# Designing a minibinder against a Muribaculaceae S24 family peptidase

The target is an S24 family peptidase from Muribaculaceae, possibly a single domain of it.

Target sequence: CERFPVITTFPAYDFTIKIEGDSMAPDYLSGDELACRFVDDPANIKWGEPHILDTRDGVVFKIPYFGGDQIMCRSINPDGPSFLVDCADVLHVASIVGFTRQLQP

Starting binder: QLVVDEDAERVSLEATHAAFDAAYEIRKRAKTEEERRRVVERLRALGSSVDYDPEDGNLSVERRVPSLDPDGTLVIRLHPRPRRR

Co-folded model of the target and the binder:
Amino acid sequence: CERFPVITTFPAYDFTIKIEGDSMAPDYLSGDELACRFVDDPANIKWGEPHILDTRDGVVFKIPYFGGDQIMCRSINPDGPSFLVDCADVLHVASIVGFTRQLQP
Amino acid sequence: QLVVDEDAERVSLEATHAAFDAAYEIRKRAKTEEERRRVVERLRALGSSVDYDPEDGNLSVERRVPSLDPDGTLVIRLHPRPRRR
């Protein structure tokens, strides 16, 4: 793999991830590179805002809503799925602080 | 949907979690180069493509990850160390 340069005009971030799929359209599109910052304390989750969740069963990029022992994950795209994730299955959480999008020439 | 190969999916999930662990360890926890090298060694042992530069601490991991929805390619890049003197 090759190095990805640091985007100095963004808020501080810990990693980037490229997404595929349209479930967070139109705000986020397939191919977008998300700049992400880890959320260390679940109390700091910004419910109703997009997050990356590393879960036992796979990676989630959705909008989390508080559901007690579960997190309701919703798509921005009205045709996209919604589902529940058990809090016990969530290994890492990150908020989105910026993204880059490459356009066709 | 996809035909699930449980052994292949389990290895892919392990590598995915290891990439997030590595990003977290490099950014938040590791204090020595030995700790960082162990992280890189584990990622490579799980088959991830890793570029690591110990001078600037830049770690890039490229790995396709299982997704509940959507699928994605995970590329983890460390932000430069916040403090330089």

Every structure and every change in binding described here is predicted, not measured.

## The binder's third strand and nearby loops

The first trial gives the binder tyrosine in place of Pro66 and proline in place of Thr73, and the variant ties with the starting design on predicted affinity. Tyr66 keeps the backbone hydrogen bond to target Val59. Proline has no amide hydrogen to donate, and position 73 loses its backbone bond to target Lys18. A new one between binder Arg77 and target Thr16 may compensate. The starting design remains the current lead.

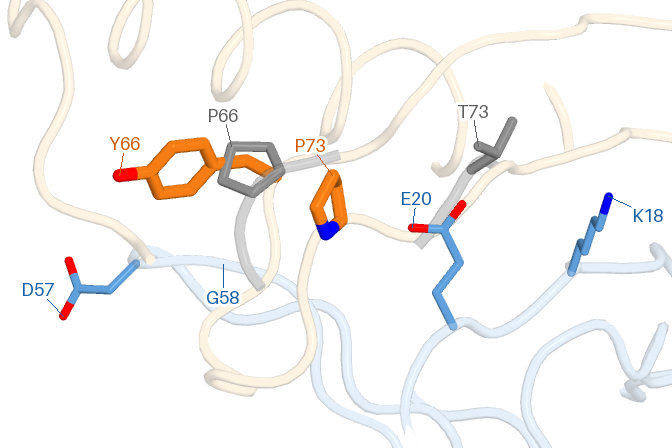
Tyrosine for Pro66 and proline for Thr73 near target Lys18, Glu20, Asp57 and Gly58, with old side chains gray, new ones orange and target residues blue. Each close-up shows one of several predicted models, with close polar atoms joined by dashes; the description keeps to bonds found in a majority of the models.

With alanine in place of Val50 and tyrosine in place of Arg77, predicted binding holds steady, and the lead is unchanged. Position 50 only grazes the target either way. Arg77 gives up a salt bridge to target Glu33 and contact with target Phe4, while the tyrosine rests against target Lys18, apparently an even trade.

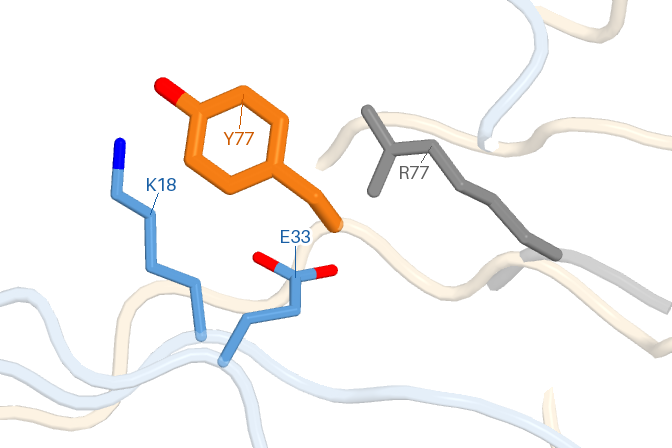
Tyrosine for Arg77 with target Lys18 and Glu33, the old binder overlaid on the new pose.

Methionine in place of Pro66 and tyrosine in place of Leu78 are expected to leave the binder less able to bind. Tyr78 reaches target Phe15, but binder residues 65 and 66 both let go of target Val59, and binder Arg64 loses its salt bridge to target Glu20. The loosened loop may cost more than the new ring earns.

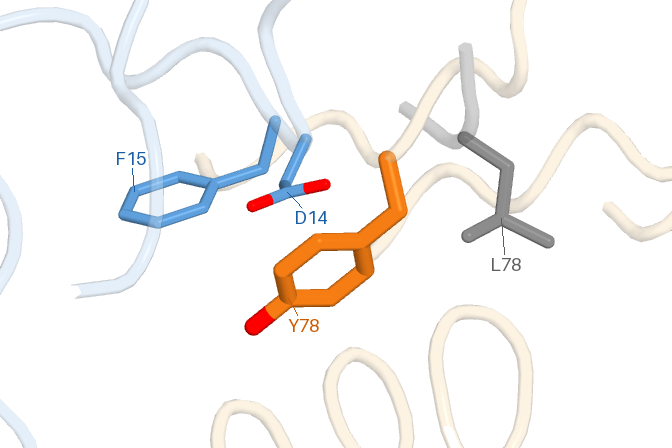
Tyrosine for Leu78 beside target Asp14 and Phe15.

## The helix face

A variant with phenylalanine in place of Tyr24 and asparagine in place of His79 is modelled as on par with the current lead and is not kept. Phe24 loses the hydrogen bond to target Asp40 but still lies against that residue and target Phe38, and adds target His92. The hydroxyl therefore looks dispensable, as do the contacts His79 made with target Val6 and Tyr13.

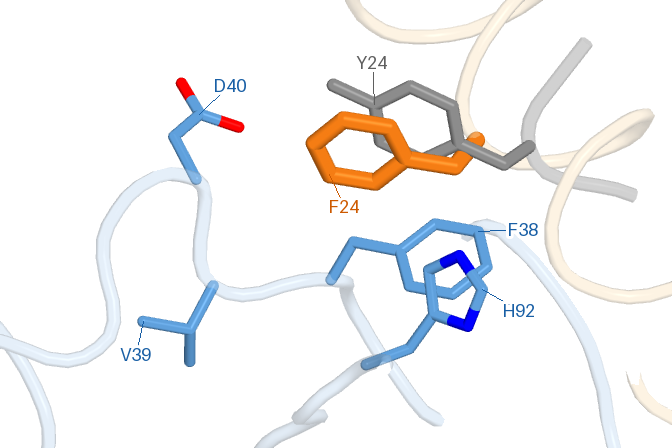
Phenylalanine for Tyr24 among target Phe38, Val39, Asp40 and His92.

Tryptophan in place of Ala23, with glutamine in place of Lys28, loses to the current lead on predicted affinity. Trp23 keeps target Phe38 and adds target Asp14, but neutral Gln28 forfeits the salt bridge to that aspartate. Binder Phe20 also slips off target Ile52. Lost charge pairing, crowding by the large ring, or both could be responsible.

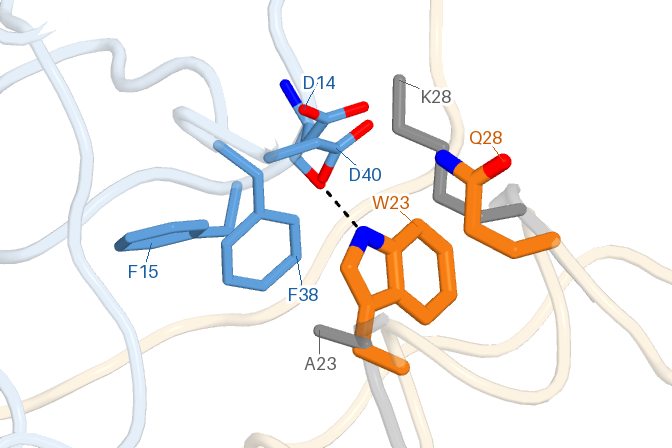
Tryptophan for Ala23 and glutamine for Lys28 near target Asp14, Phe15, Phe38 and Asp40.

With tryptophan in place of Phe20 and valine in place of Ser49, predicted binding worsens greatly. The variant cannot be placed on the target with confidence, so its contacts are unknown. In the lead, Phe20 nestles among target Phe15, Ile52, Asp54, Val59 and His92, a largely hydrophobic pocket that tryptophan may overfill. Valine also lacks the hydroxyl that Ser49 offers the backbone of target Cys1.

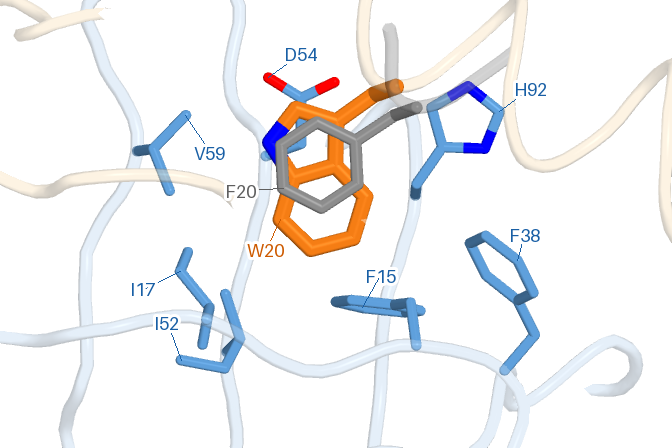
Tryptophan for Phe20 with target Phe15, Ile52, Asp54, Val59 and His92.

Leucine in place of Asp21 and tryptophan in place of Asp69 are expected to leave the binder far less able to bind. Asp21 had hydrogen-bonded to target His92, and Asp69 had formed a salt bridge with target Lys62. Neither hydrophobic replacement can do that job, and Trp69 finds no lasting partner. Binder Val65 and Leu68 lose packing too, suggesting that the wider loop is disturbed.

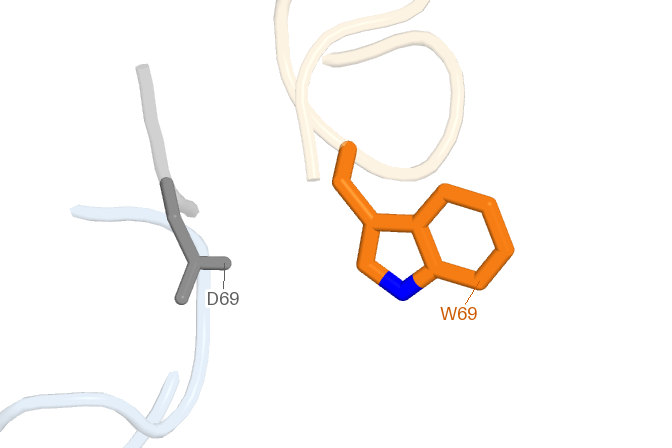
Tryptophan for Asp69, the old binder overlaid on the new pose, with no target residue near enough to draw.

The variant with leucine in place of both Phe20 and Ile76 is modelled as looser than the current lead. Leu76 keeps target Phe15 and adds target Ile17. Leu20, however, reaches target Phe15 and Asp54 but no longer Ile52, Val59 or His92. An underfilled pocket is the likelier cause.

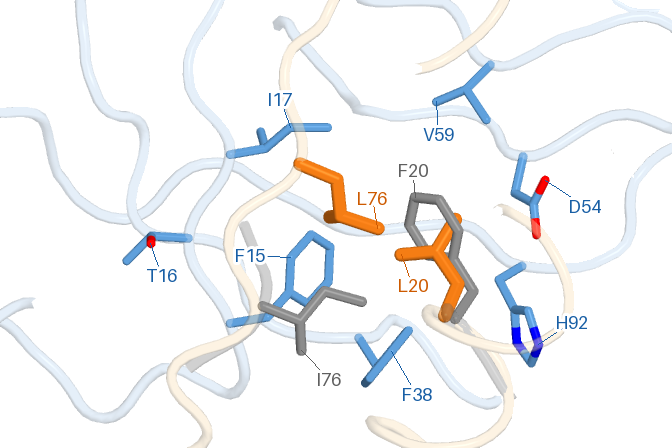
Leucine for Phe20 and for Ile76 near target Phe15, Ile17, Asp54, Val59 and His92.

## Around target Arg3, Asp54 and Val59

Methionine in place of Asp53, with glutamate in place of Asp71, ties on predicted affinity, so the lead stays. Met53 gives up the salt bridge to target Arg3, while position 71 remains at the fringe of the interface. That bridge seems to contribute little, as is common for exposed charges that water can also satisfy.

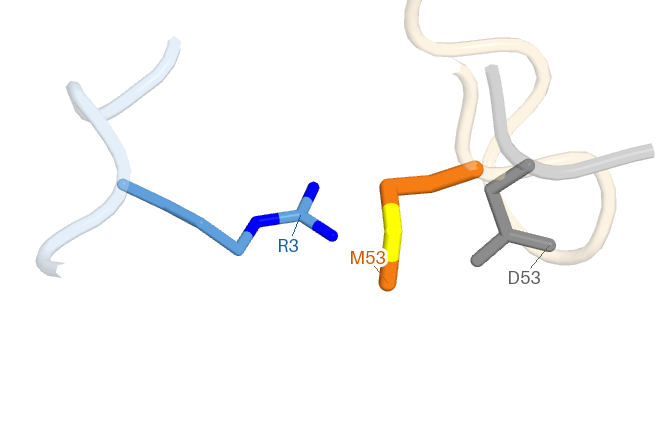
Methionine for Asp53 beside target Arg3.

With leucine in place of His17 and tryptophan in place of Asp53, predicted binding worsens. Trp53 lies against target Glu2 and Arg3. Leu17 cannot make the histidine's hydrogen bond to target Asp54 and only brushes target Arg56 and Leu91. Binder Asp21 now sits near target Asp54, where like charges repel. Since methionine was tolerated at 53, suspicion falls on position 17, though tryptophan's bulk may contribute.

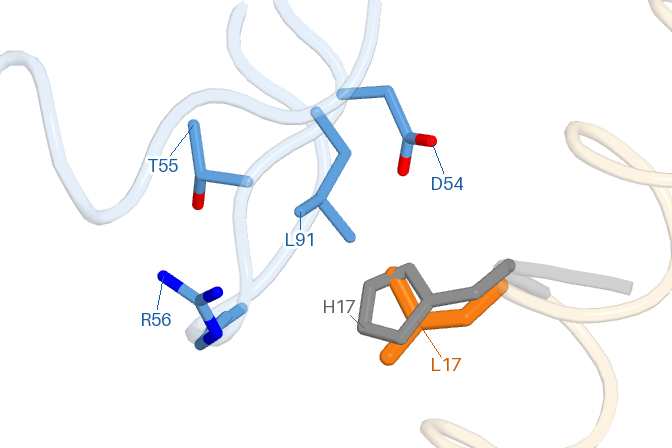
Leucine for His17 near target Asp54, Thr55, Arg56 and Leu91.

Leucine in place of Thr16 and valine in place of Leu68 are expected to leave the binder less able to bind. Leu16 gains packing against target Val59. The shorter Val68 loses all steady contact, where leucine had touched target Asp57, Val60 and Phe83 and bonded to the Val59 backbone. Binder residues 65 to 67 release target Val59 as well, so Leu68 plausibly anchors this loop.

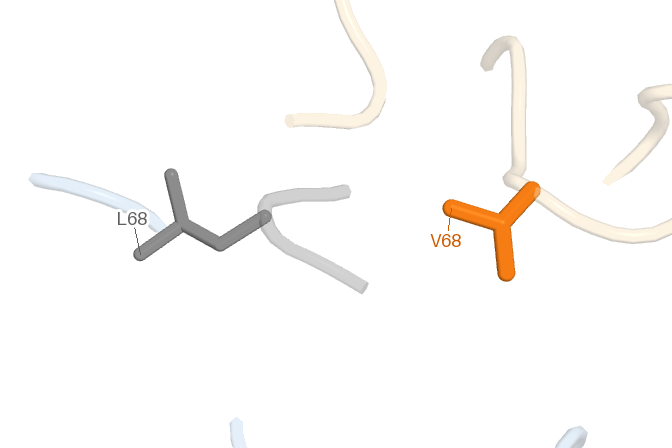
Valine for Leu68, the old binder overlaid on the new pose, with no target residue in drawing range.

A variant with tryptophan in place of Phe20 and histidine in place of Leu68 is modelled as far looser than the current lead. No trustworthy arrangement of the complex emerges. Both Trp20 variants share this result, which points toward a size limit in the pocket. Neither isolates it, however, and here polar histidine also replaces the loop's hydrophobic anchor.

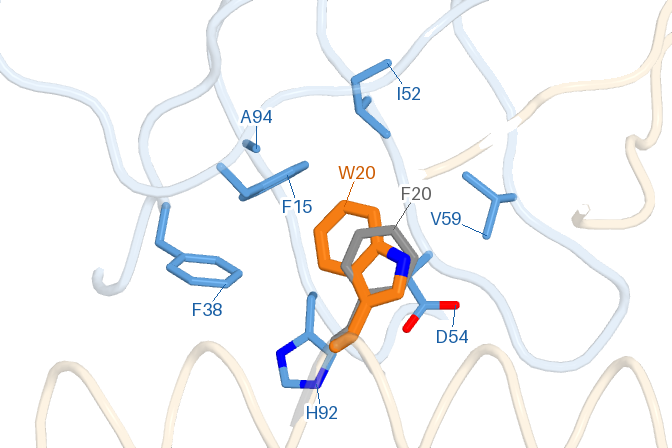
Tryptophan for Phe20 with target Phe15, Phe38, Ile52, Val59, His92 and Ala94.

## The helix's polar contacts and the strand edge

Histidine in place of Lys28, with glutamate in place of Gly72, wins on predicted affinity. His28 exchanges the salt bridge to target Asp14 for a hydrogen bond and packing against it. Glu72 reaches where glycine cannot, hydrogen-bonding to target Ser23 and pairing with target Lys62. These gains appear to outweigh the salt bridges lost by binder Asp53 and Arg64. Both substitutions carry forward as the current lead.

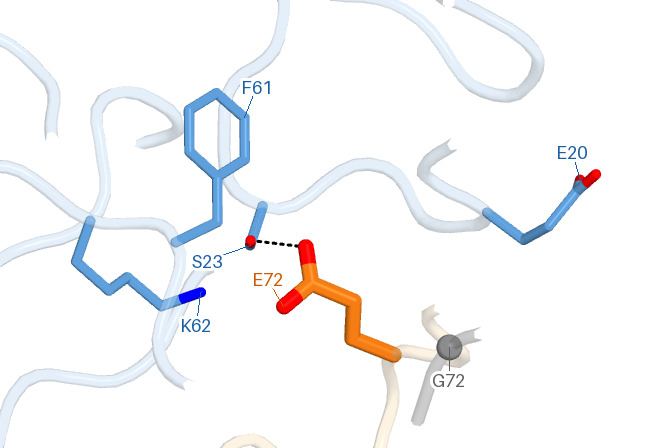
Glutamate for Gly72 near target Glu20, Ser23, Phe61 and Lys62, the old binder overlaid on the new pose.

With tyrosine in place of His17 and leucine in place of Ser60, predicted binding worsens. Tyr17 retains target Leu91 but loses Arg56 and the hydrogen bond to Asp54, while Leu60 drops serine's contact with target Arg3. Tyrosine can form hydrogen bonds, but its hydroxyl probably sits too far out to stand in for histidine.

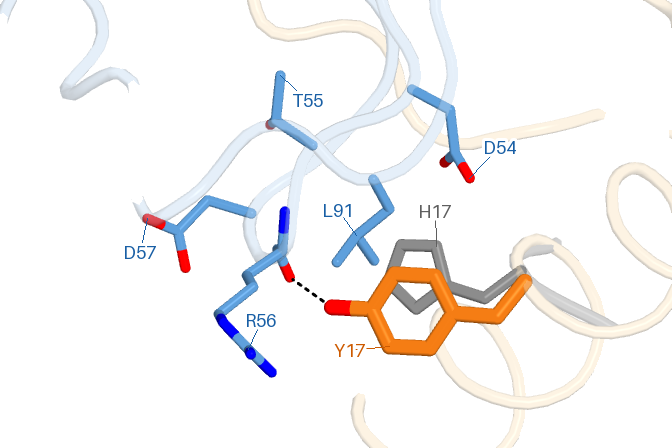
Tyrosine for His17 near target Asp54, Arg56, Asp57 and Leu91.

Lysine in place of Arg27 and methionine in place of Ile76 are expected to leave the binder better able to bind. Lys27 still lies against target Asp14, though without the salt bridge. In the current lead Ile76 touches target Ile17, whereas the longer, flexible methionine spans both Ile17 and Phe15. Fuller hydrophobic packing may explain the gain. The pair joins the lead.

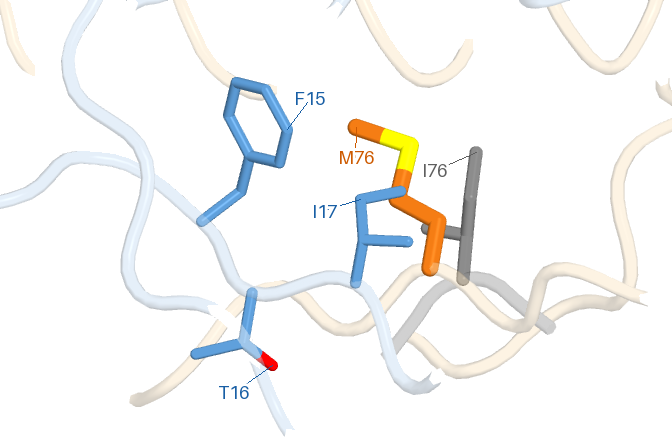
Methionine for Ile76 beside target Phe15, Thr16 and Ile17.

The variant with tryptophan in place of Val75 and leucine in place of Arg77 is modelled as looser than the current lead. Backbone bonds to target Lys18 and Thr16 survive, but the tryptophan adds no packing and Leu77 loses the salt bridge to target Glu33. Binder Ala23 also leaves target Phe15. The bridge may matter, though its earlier loss to tyrosine was tolerated.

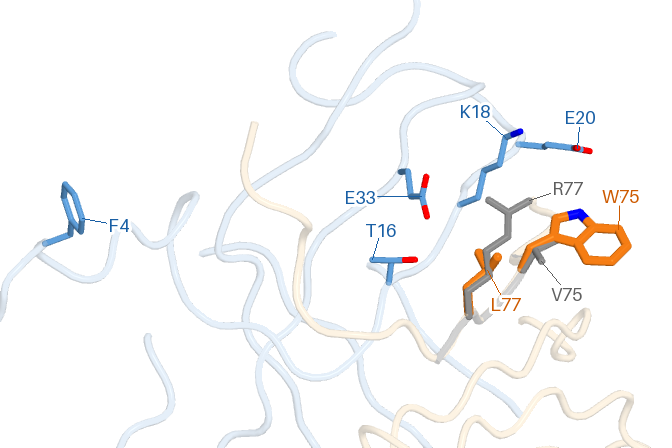
Tryptophan for Val75 and leucine for Arg77 near target Thr16, Lys18, Glu20 and Glu33.

Methionine in place of Ala19, with threonine in place of Val75, wins on predicted affinity and becomes the current lead. Position 19 has no steady target contact before or after, and Thr75 keeps the same backbone bond to target Lys18. The contacts do not explain this gain.

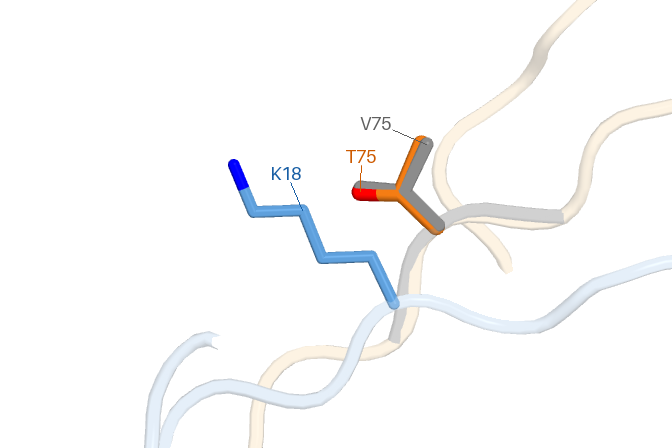
Threonine for Val75 beside target Lys18.

With arginine in place of both His17 and Lys27, predicted binding worsens. Arg27 restores the salt bridge to target Asp14. Arg17, however, keeps only target Leu91, losing hydrogen bonds to target Asp54 and the Arg56 backbone. As with leucine and tyrosine, the decline accompanies loss of the Asp54 bond, which suggests that histidine's geometry counts for more than a positive charge.

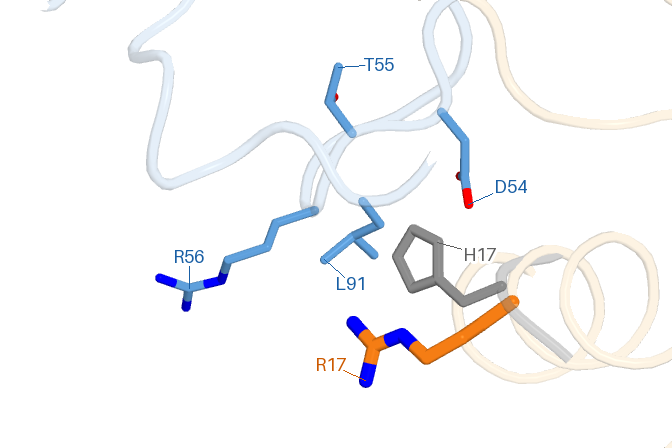
Arginine for His17 near target Asp54, Thr55, Arg56 and Leu91.

Asparagine in place of His28 and tyrosine in place of Arg77 are expected to leave the binder less able to bind. Asn28 loses hold of target Asp14, as glutamine did. Tyr77 keeps the backbone bond to target Thr16 and relieves a like-charge approach to target Lys18, but gives up the Glu33 salt bridge. Tyrosine was tolerated in an earlier lead, so position 28 is the more probable cause.

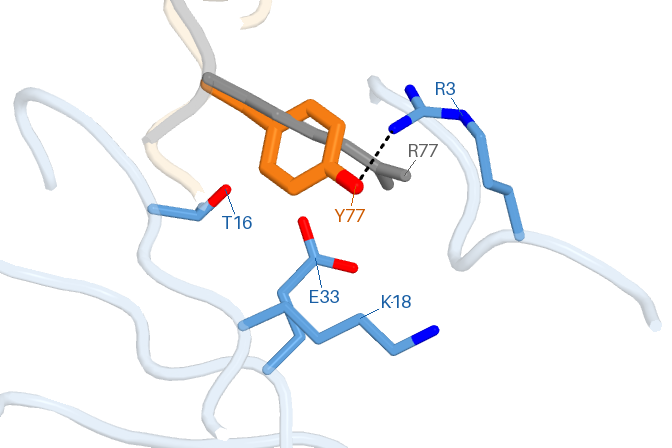
Tyrosine for Arg77 near target Arg3, Thr16, Lys18 and Glu33.

## The whole interface

The best design carries Met19, Lys27, His28, Glu72, Thr75 and Met76. It is predicted to bind far better than the starting design, and its interface is modelled with confidence. These substitutions arrived in pairs, so none earns credit alone.

Final binder: QLVVDEDAERVSLEATHAMFDAAYEIKHRAKTEEERRRVVERLRALGSSVDYDPEDGNLSVERRVPSLDPDETLTMRLHPRPRRR

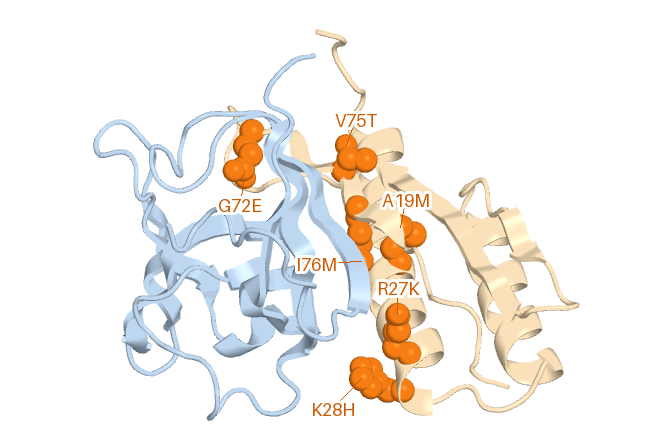
The final complex, target pale blue and binder pale orange, with side chains that differ from the start shown as orange spheres.

On the binder's helix, the predictions favor phenylalanine at 20, filling the pocket around target Phe15, Ile52, Val59 and His92. Beside it they favor His17 bonded to target Asp54, Asp21 bonded to target His92, a small residue at 23 and an aromatic ring at 24 against target Phe38. Position 28 should engage target Asp14, and histidine does so in the best design.

In the loop, they favor Leu68 against target Val60 and Phe83, backbone bonds to target Val59, and acidic side chains at 69 and 72 facing target Ser23 and Lys62. Binder residues 73, 75 and 77 pair through their backbones with target Glu20, Lys18 and Thr16, while hydrophobic Leu74 and Met76 cover target Ile17 and its neighbours. Arg77 adds a useful-looking, though sometimes replaceable, bridge to target Glu33.

The predictions argue against enlarging or shrinking Phe20, replacing His17, shortening Leu68 or making it polar, putting neutral amides at 28, and swapping the acids at 21 and 69 for hydrophobic groups. Salt bridges at the rim, such as binder Asp53 with target Arg3, appear much easier to give up.